# Shaping a minibinder for archaeal ribosomal protein uL13

Our target is the archaeal large ribosomal subunit protein uL13: MAVIDATNHVLGRLASIIAERAMEGEKIDIINAEKAIVIGKENSTVEKWMRRINLTRKGNPERGPKFPTRPDRILRNAIAGMLPKKTRYGKKTLKRVRVFIGVPERFANEKAETIRIALYNGKEDAMSLEELCKKLGAKW

We start from this 76-residue minibinder: GRREMLREFERLKRRLERRLRRDPDFKFILLLLKRFGMALRSGEAERFLENHELNMPDPAFEEVRREFRRFFRRFQ

Predicted starting complex, target first:
């Protein structure tokens, strides 16, 4: 069982590492999901995510369920996207991962891990997942 | 068919590994190669690429994704 603090981690890079560890059998809890980072210019990022959300608004079954707008669900969805979801292996792998907004009380005294290679380096345009989700209209 | 597609993907994978081994993001490129291969085998390649592009918008991965789209179109 590992507890990982998503703060200042690049969304897709973090998701890629978590998916790998979960595929190896590790159970992983992720806290502070809203503090993960999405690379890119703010307006471009919001447009891309709004476009993806709008593709699922008409209940298109090929596109799957409604695209998430909460930070915890977006991070979990990013991890799921790294897995072969149609297989039993992929489905079992995703069950090993739990994602939380903020720090739930049961983790208050846990020393959370950081994934150094997935940390935001400060040099690129970026926005937090919290900022993105608020612009997408999400409330939690 | 599928056997030929997977053989051709192995060739593409090795070419990209050689070309990109000095890339600062090579670790993530290796993971991308591994997972696209898994997605090909499970029939999820297009969905995988869409999700990867959204969640990993970094320019470092655009060329690799472009190579994958070119490959995928060849076998549609």
């Amino acid at each position: 069982m590992a507890v990982i603090d998503a703060t200042n981690h690049v969304l897709g890079r973090l998701a890629s590492i978590i998916a790998e560890r979960a595929m190896e059998g590790e159970k992983i809890d992720i806290i502070n999901a809203e503090k993960a980072i999405v690379i890119g210019k703010e307006n471009s990022t919001v447009e891309k995510w709004m476009r993806r959300i709008n593709l699922t608004r008409k209940g298109n079954p090929e596109r799957g369920p409604k695209f998430p707008t909460r930070p915890d669900r977006i991070l979990r969805n990013a991890i799921a996207g790294m897995l072969p979801k149609k297989t039993r292996y992929g489905k079992k792998t995703l069950k090993r991962v739990r994602v939380f907004i903020g720090v739930p009380e049961r983790f208050a005294n846990e020393k959370a891990e950081t994934i150094r290679i997935a940390l935001y380096n400060g040099k690129e345009d970026a926005m937090s997942l919290e900022e993105l989700c608020k612009k997408l209209g999400a409330k939690w | 068919g599928r056997r030929e597609m997977l053989r051709e993907f192995e060739r593409l994978k090795r070419r990209l590994e050689r070309r990109l081994r000095r890339d600062p993001d090579f670790k993530f490129i290796l993971l991308l190669l591994k997972r696209f291969g898994m997605a090909l085998r499970s029939g999820e390649a297009e969905r995988f690429l869409e999700n990867h592009e959204l969640n990993m918008p970094d320019p470092a991965f655009e060329e690799v994704r472009r190579e994958f789209r070119r490959f995928f179109r060849r076998f549609q």

Let's look at the site. The binder's second helix lies along the target helix bearing Arg13, Ser16, Ile17 and Glu20. Its third helix reaches from the target's Trp49 to the loop at Pro84 through Lys86. Every structure and binding effect here is computed, and none is measured. We compare each variant with the incumbent, the best design so far.

## Around the edges of the site

With isoleucine in place of the binder's Leu33, the complex is predicted to be more stable. Neither side chain holds a steady contact with the target, and the binder's Met38 actually leaves target Met23, so the contacts don't explain the gain. This variant becomes the incumbent.

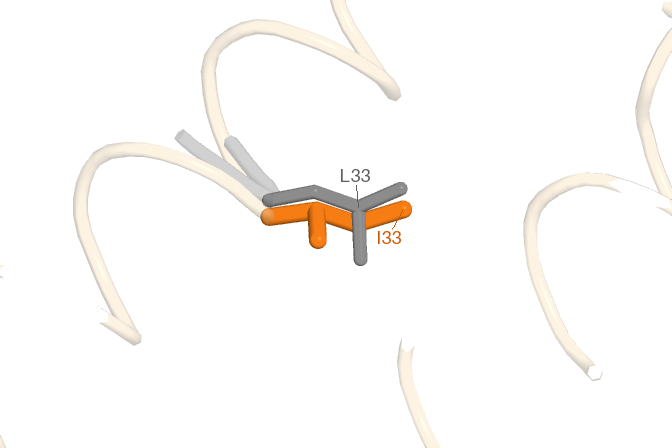
Isoleucine (orange) in place of Leu33 (gray), with no target residue, blue in other close-ups, near enough to draw. In every panel, a dashed line is a polar contact in that particular model; the discussion ignores those that don't recur across predictions.

The variant with serine in place of Ala60, modelled with the target, is a weaker binder. The alanine only grazes target Arg13, and serine has no lasting contact. Next door, the binder's Phe61 comes off Arg13, so the more polar residue may unsettle this loop. We keep alanine.

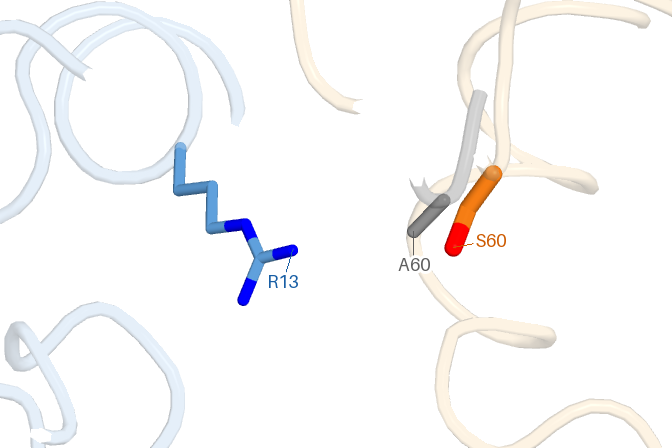
Serine in place of Ala60, beside target Arg13.

With leucine in place of Phe48 and tyrosine in place of Pro59, the predicted grip loosens drastically. The phenylalanine originally brushes target Gly81, and the proline target Ile39 and Glu124. The variant has no reliable pose, so contacts can't tell us why.

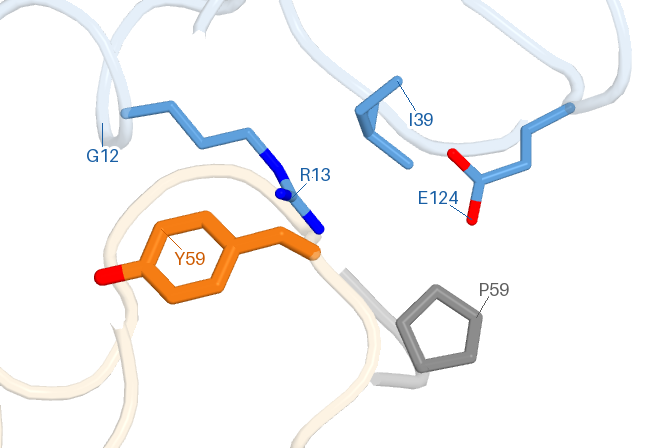
Tyrosine in place of Pro59, laid onto the earlier pose near target Gly12, Arg13, Ile39 and Glu124.

## Along the binder's contact helices

Set against the incumbent, valine in place of Phe28 with isoleucine in place of Leu54 computes as far worse. Phe28 rests against target Arg13, Ser16, Ile17 and Ile117, a surface the smaller valine hardly reaches. Leu54 covers target Lys48, Trp49, Arg52 and Phe67, while isoleucine keeps only Arg52. Either loss of packing could be responsible.

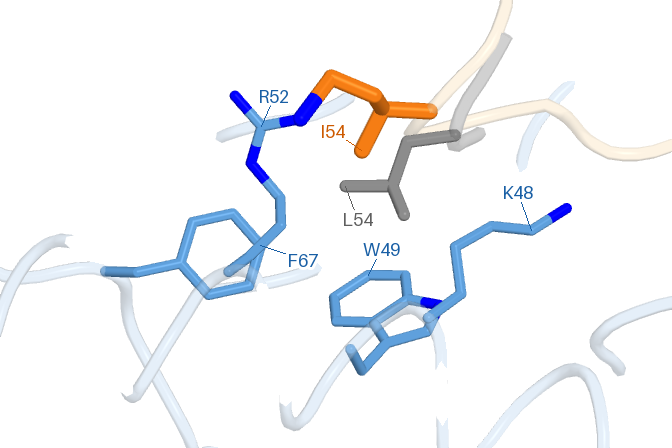
Isoleucine in place of Leu54, facing target Lys48, Trp49, Arg52 and Phe67.

Were the binder to take glycine in place of Arg35 and phenylalanine in place of His52, we would expect improved binding. That may surprise you: Arg35 hydrogen-bonds to target Ser16 and forms a salt bridge with Glu20, whereas glycine merely brushes target Met82. Position 52 has no steady contact before or after.

But the binder's Lys27 now pairs with target Glu20 as binder Lys34 lets go, and binder Leu31 settles against target Ser16. Perhaps removing a long side chain lets the helix seat better, though we can't separate the two mutations. Both go into the new incumbent.

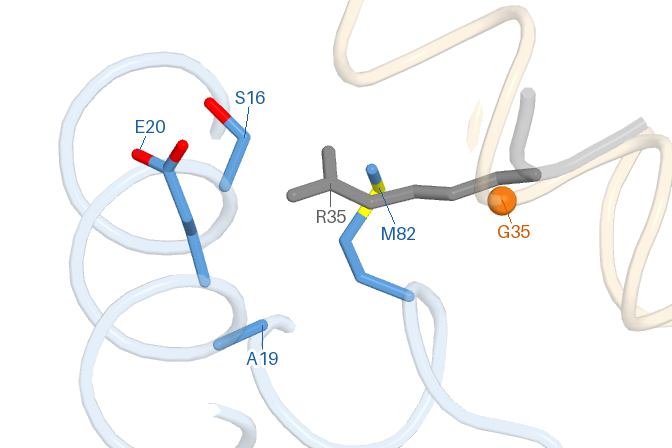
Glycine in place of Arg35, opposite target Ser16, Ala19, Glu20 and Met82.

Modelling suggests that with glutamine in place of Glu44 and valine in place of Asn55, the binder roughly retains its affinity. Glutamine preserves the hydrogen bonds to the backbone of target Lys85 and Lys86. Valine adds packing on target Gly12 and Trp49 and keeps the hydrogen bond to Gly12, which uses only backbone atoms. A tie leaves the incumbent in place.

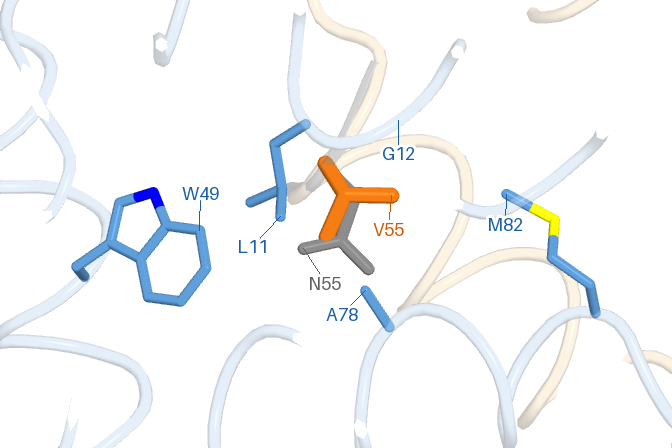
Valine in place of Asn55, among target Leu11, Gly12, Trp49, Ala78 and Met82.

## Around the target's Arg13

With arginine in place of Phe28, the modelled complex is far less stable. The incumbent's ring lies against target Arg13, Ile17, Ile117 and Ala118. Arginine gains a hydrogen bond to the Ile117 backbone, but loses Ile17 and Ala118 and brings positive charge beside Arg13. Repulsion and lost packing probably outweigh the new bond.

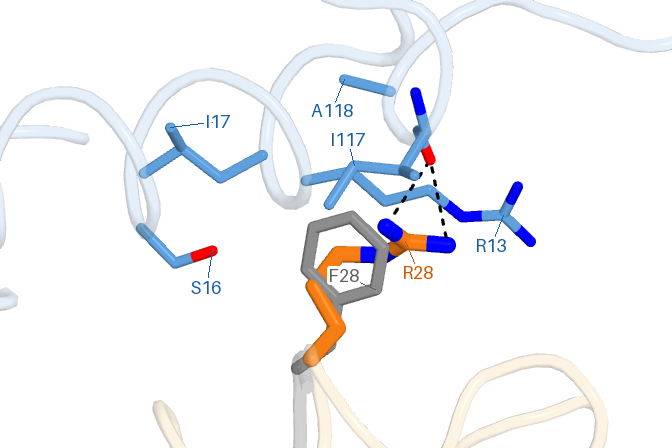
Arginine in place of Phe28, among target Arg13, Ile17, Ile117 and Ala118.

The variant with isoleucine in place of Leu32 and asparagine in place of Asp58 is, as modelled, a much weaker binder. Position 32 still touches target Met82. Asparagine, however, loses the aspartate's salt bridge to target Arg13 and its packing against Ile39. The missing charge is the likelier cause, though it isn't tested alone.

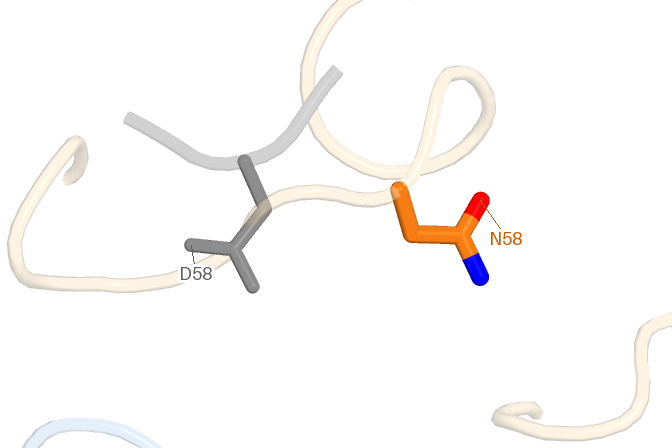
Asparagine in place of Asp58, with the old binder laid onto the new pose and no target residue near enough to draw.

With glutamate in place of Phe28, the predicted grip loosens sharply. You might expect an acid to suit target Arg13, yet no dependable pose emerges. Both charges have now fared badly here, which suggests that the ring's nonpolar packing is what matters.

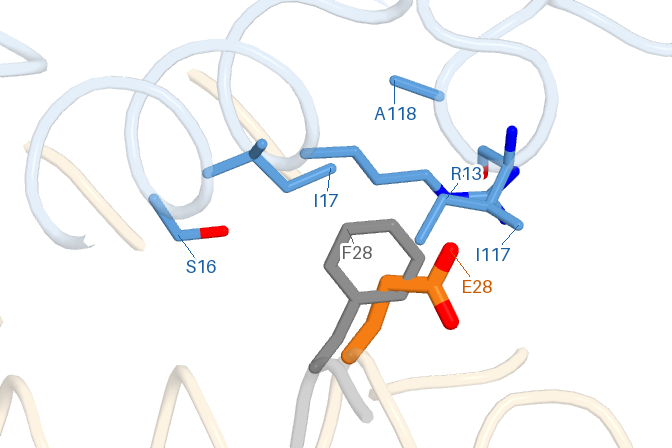
Glutamate in place of Phe28, shown with target Arg13, Ile17, Ile117 and Ala118.

Against the incumbent, tyrosine in place of Phe28 with proline in place of Glu44 is predicted to be far worse. There is no trustworthy pose to inspect. The hydroxyl might fit poorly near target Ile17 and Ile117, or the trouble might be proline, which lacks glutamate's hydrogen-bonding side chain.

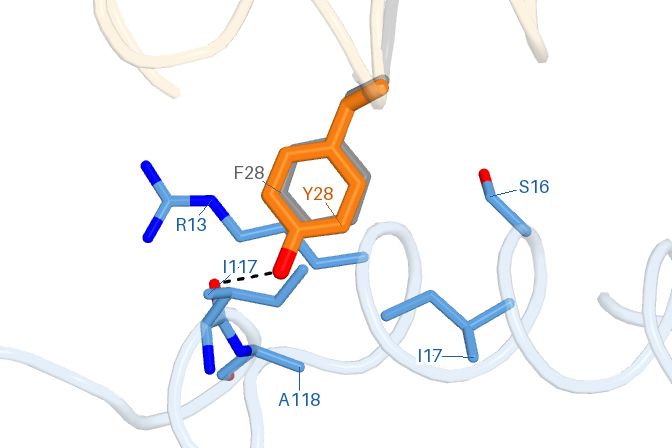
Tyrosine in place of Phe28, shown with target Arg13, Ile17, Ile117 and Ala118.

## The target's methionines and Trp49

Were we to put tyrosine in place of Lys34 and isoleucine in place of Leu54, predicted binding would hardly change. Tyrosine keeps the contact with target Met23, and isoleucine holds target Trp49, Arg52 and Phe67, losing Lys48. Isoleucine's tolerance here points to valine at 28 as the likelier problem in the earlier pair.

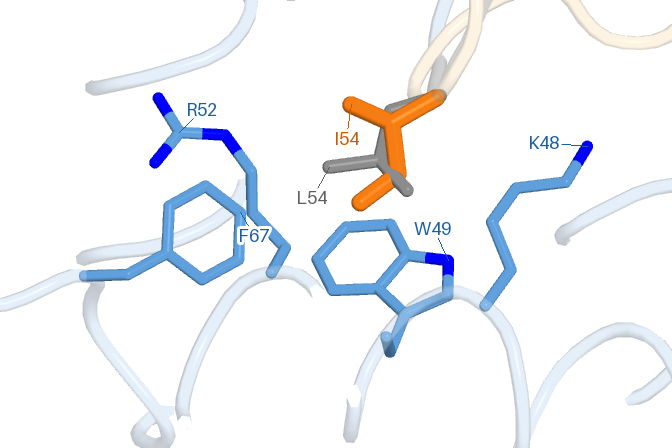
Isoleucine in place of Leu54, against target Lys48, Trp49, Arg52 and Phe67.

Modelling suggests that with methionine in place of Leu32, the binder keeps about the same affinity. Both side chains lean on target Met82, so either nonpolar shape seems to serve. The incumbent stays.

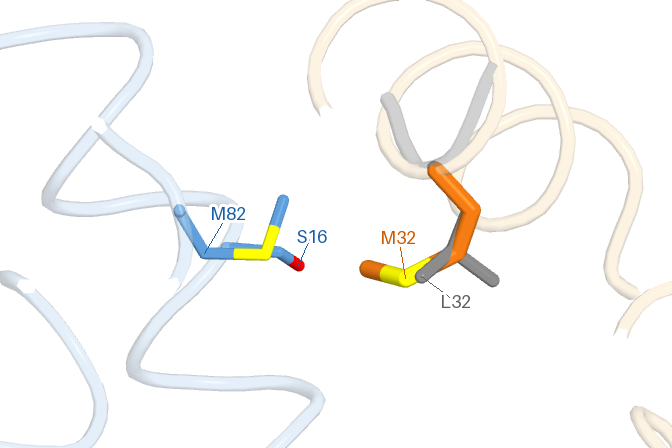
Methionine in place of Leu32, near target Ser16 and Met82.

## From the target's Glu20 to its Lys86 loop

With arginine in place of both Leu31 and Glu44, the computed complex is much less stable. Arg31 forms a salt bridge with target Glu20 but gives up leucine's packing on Ser16, Ile17 and Glu20. Arg44 loses the hydrogen bonds to the target loop and puts like charge beside its Lys86. Either could be costly.

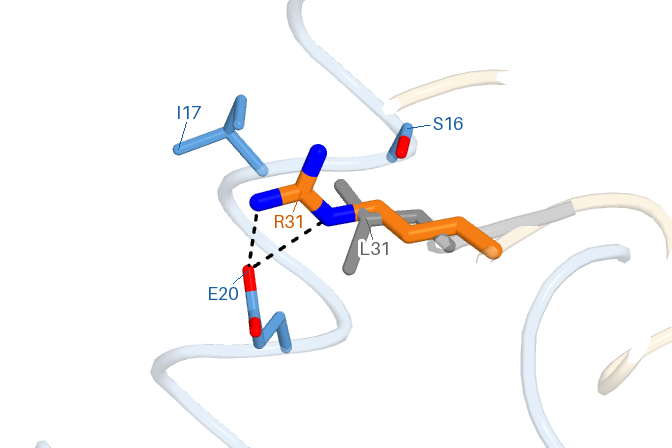
Arginine in place of Leu31, facing target Ser16, Ile17 and Glu20.

The variant with alanine in place of Arg47 and leucine in place of Phe48 appears, in the model, to be a weaker binder. Alanine removes a positive charge near target Arg52 and Lys85, but also most of the contact with Lys85. Leucine loses the ring's contact with target Met82. Lost packing may outweigh any electrostatic relief.

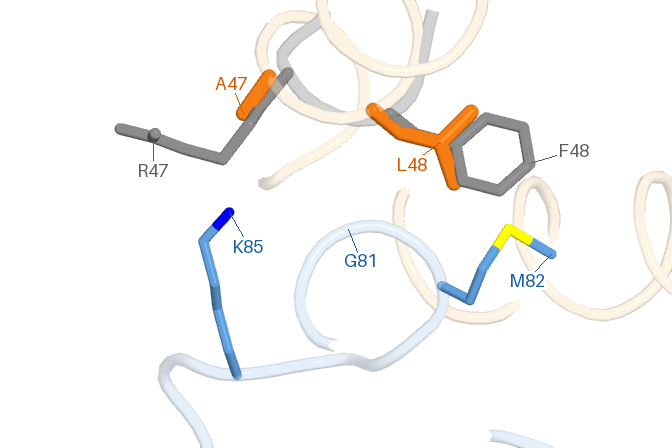
Alanine in place of Arg47 and leucine in place of Phe48, near target Gly81, Met82 and Lys85.

With aspartate in place of Glu44, the predicted grip neither tightens nor loosens appreciably. The shorter acid still touches target Lys86 but loses Pro84 and the backbone hydrogen bonds. Those bonds appear dispensable, at least while a negative charge remains.

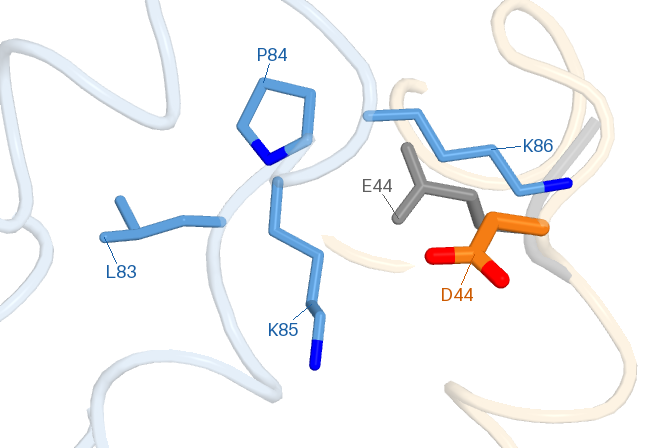
Aspartate in place of Glu44, beside target Leu83 through Lys86.

Compared with the incumbent, leucine in place of both Lys34 and Met38 computes as about equivalent. Both positions largely withdraw from target Met23, while Leu38 holds on to target Pro84. Met23 probably contributes little.

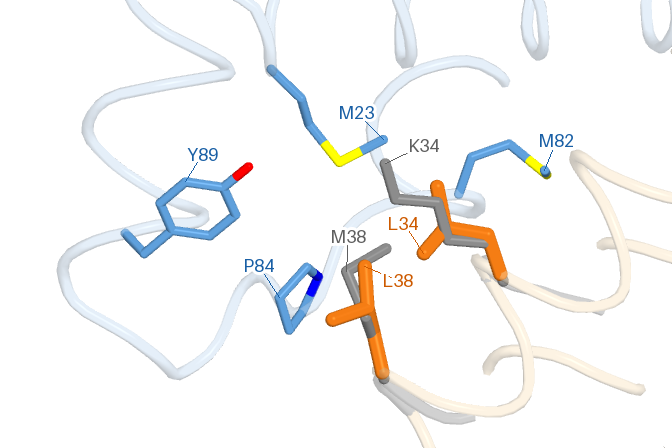
Leucine in place of Lys34 and Met38, near target Met23, Met82, Pro84 and Tyr89.

Were the binder to take glutamate in place of Lys34 and leucine in place of Glu44, we would expect a large loss of binding. No reliable pose is available to explain it. Glutamate might be repelled by target Glu20, and leucine offers the target's lysine loop neither charge nor side-chain hydrogen bonds.

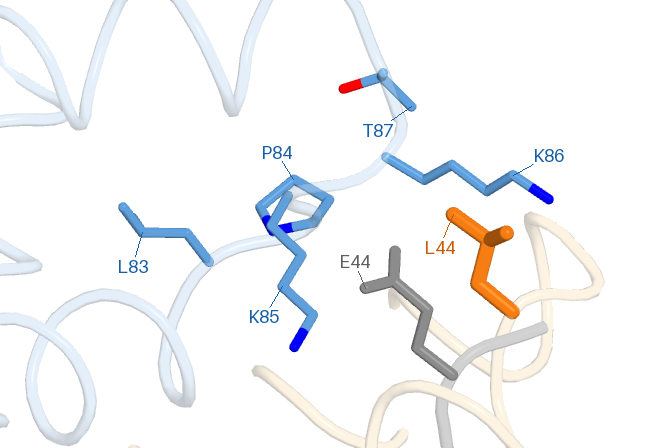
Leucine in place of Glu44, shown with target Leu83 through Thr87.

## The interface as a whole

The best design, predicted to bind far better than the start, has isoleucine in place of Leu33, glycine in place of Arg35 and phenylalanine in place of His52: GRREMLREFERLKRRLERRLRRDPDFKFILLLIKGFGMALRSGEAERFLENFELNMPDPAFEEVRREFRRFFRRFQ

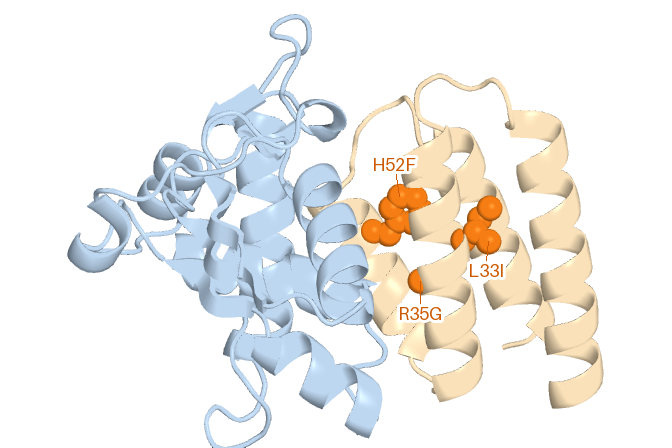
The final complex, with the target pale blue, the binder pale orange and the mutated positions as orange spheres.

So what does this target want? Most clearly, the predictions favor phenylalanine at binder position 28, against target Arg13, Ile17 and Ile117. Paired mutations suggest, less firmly, keeping aspartate at 58 for its salt bridge, and leucine at 31 and phenylalanine at 48 for packing. Isoleucine at 33 is favored, as is glycine at 35 together with phenylalanine at 52.

There is some freedom: binder position 44 accepts an acid or glutamine, 54 leucine or isoleucine, and 32 leucine or methionine. The predictions argue against charge at 28 and serine at 60, and cast suspicion on arginine, proline or leucine at 44. Where a variant trades nonpolar packing at 28 or 31 for a new polar bond, predicted binding falls steeply.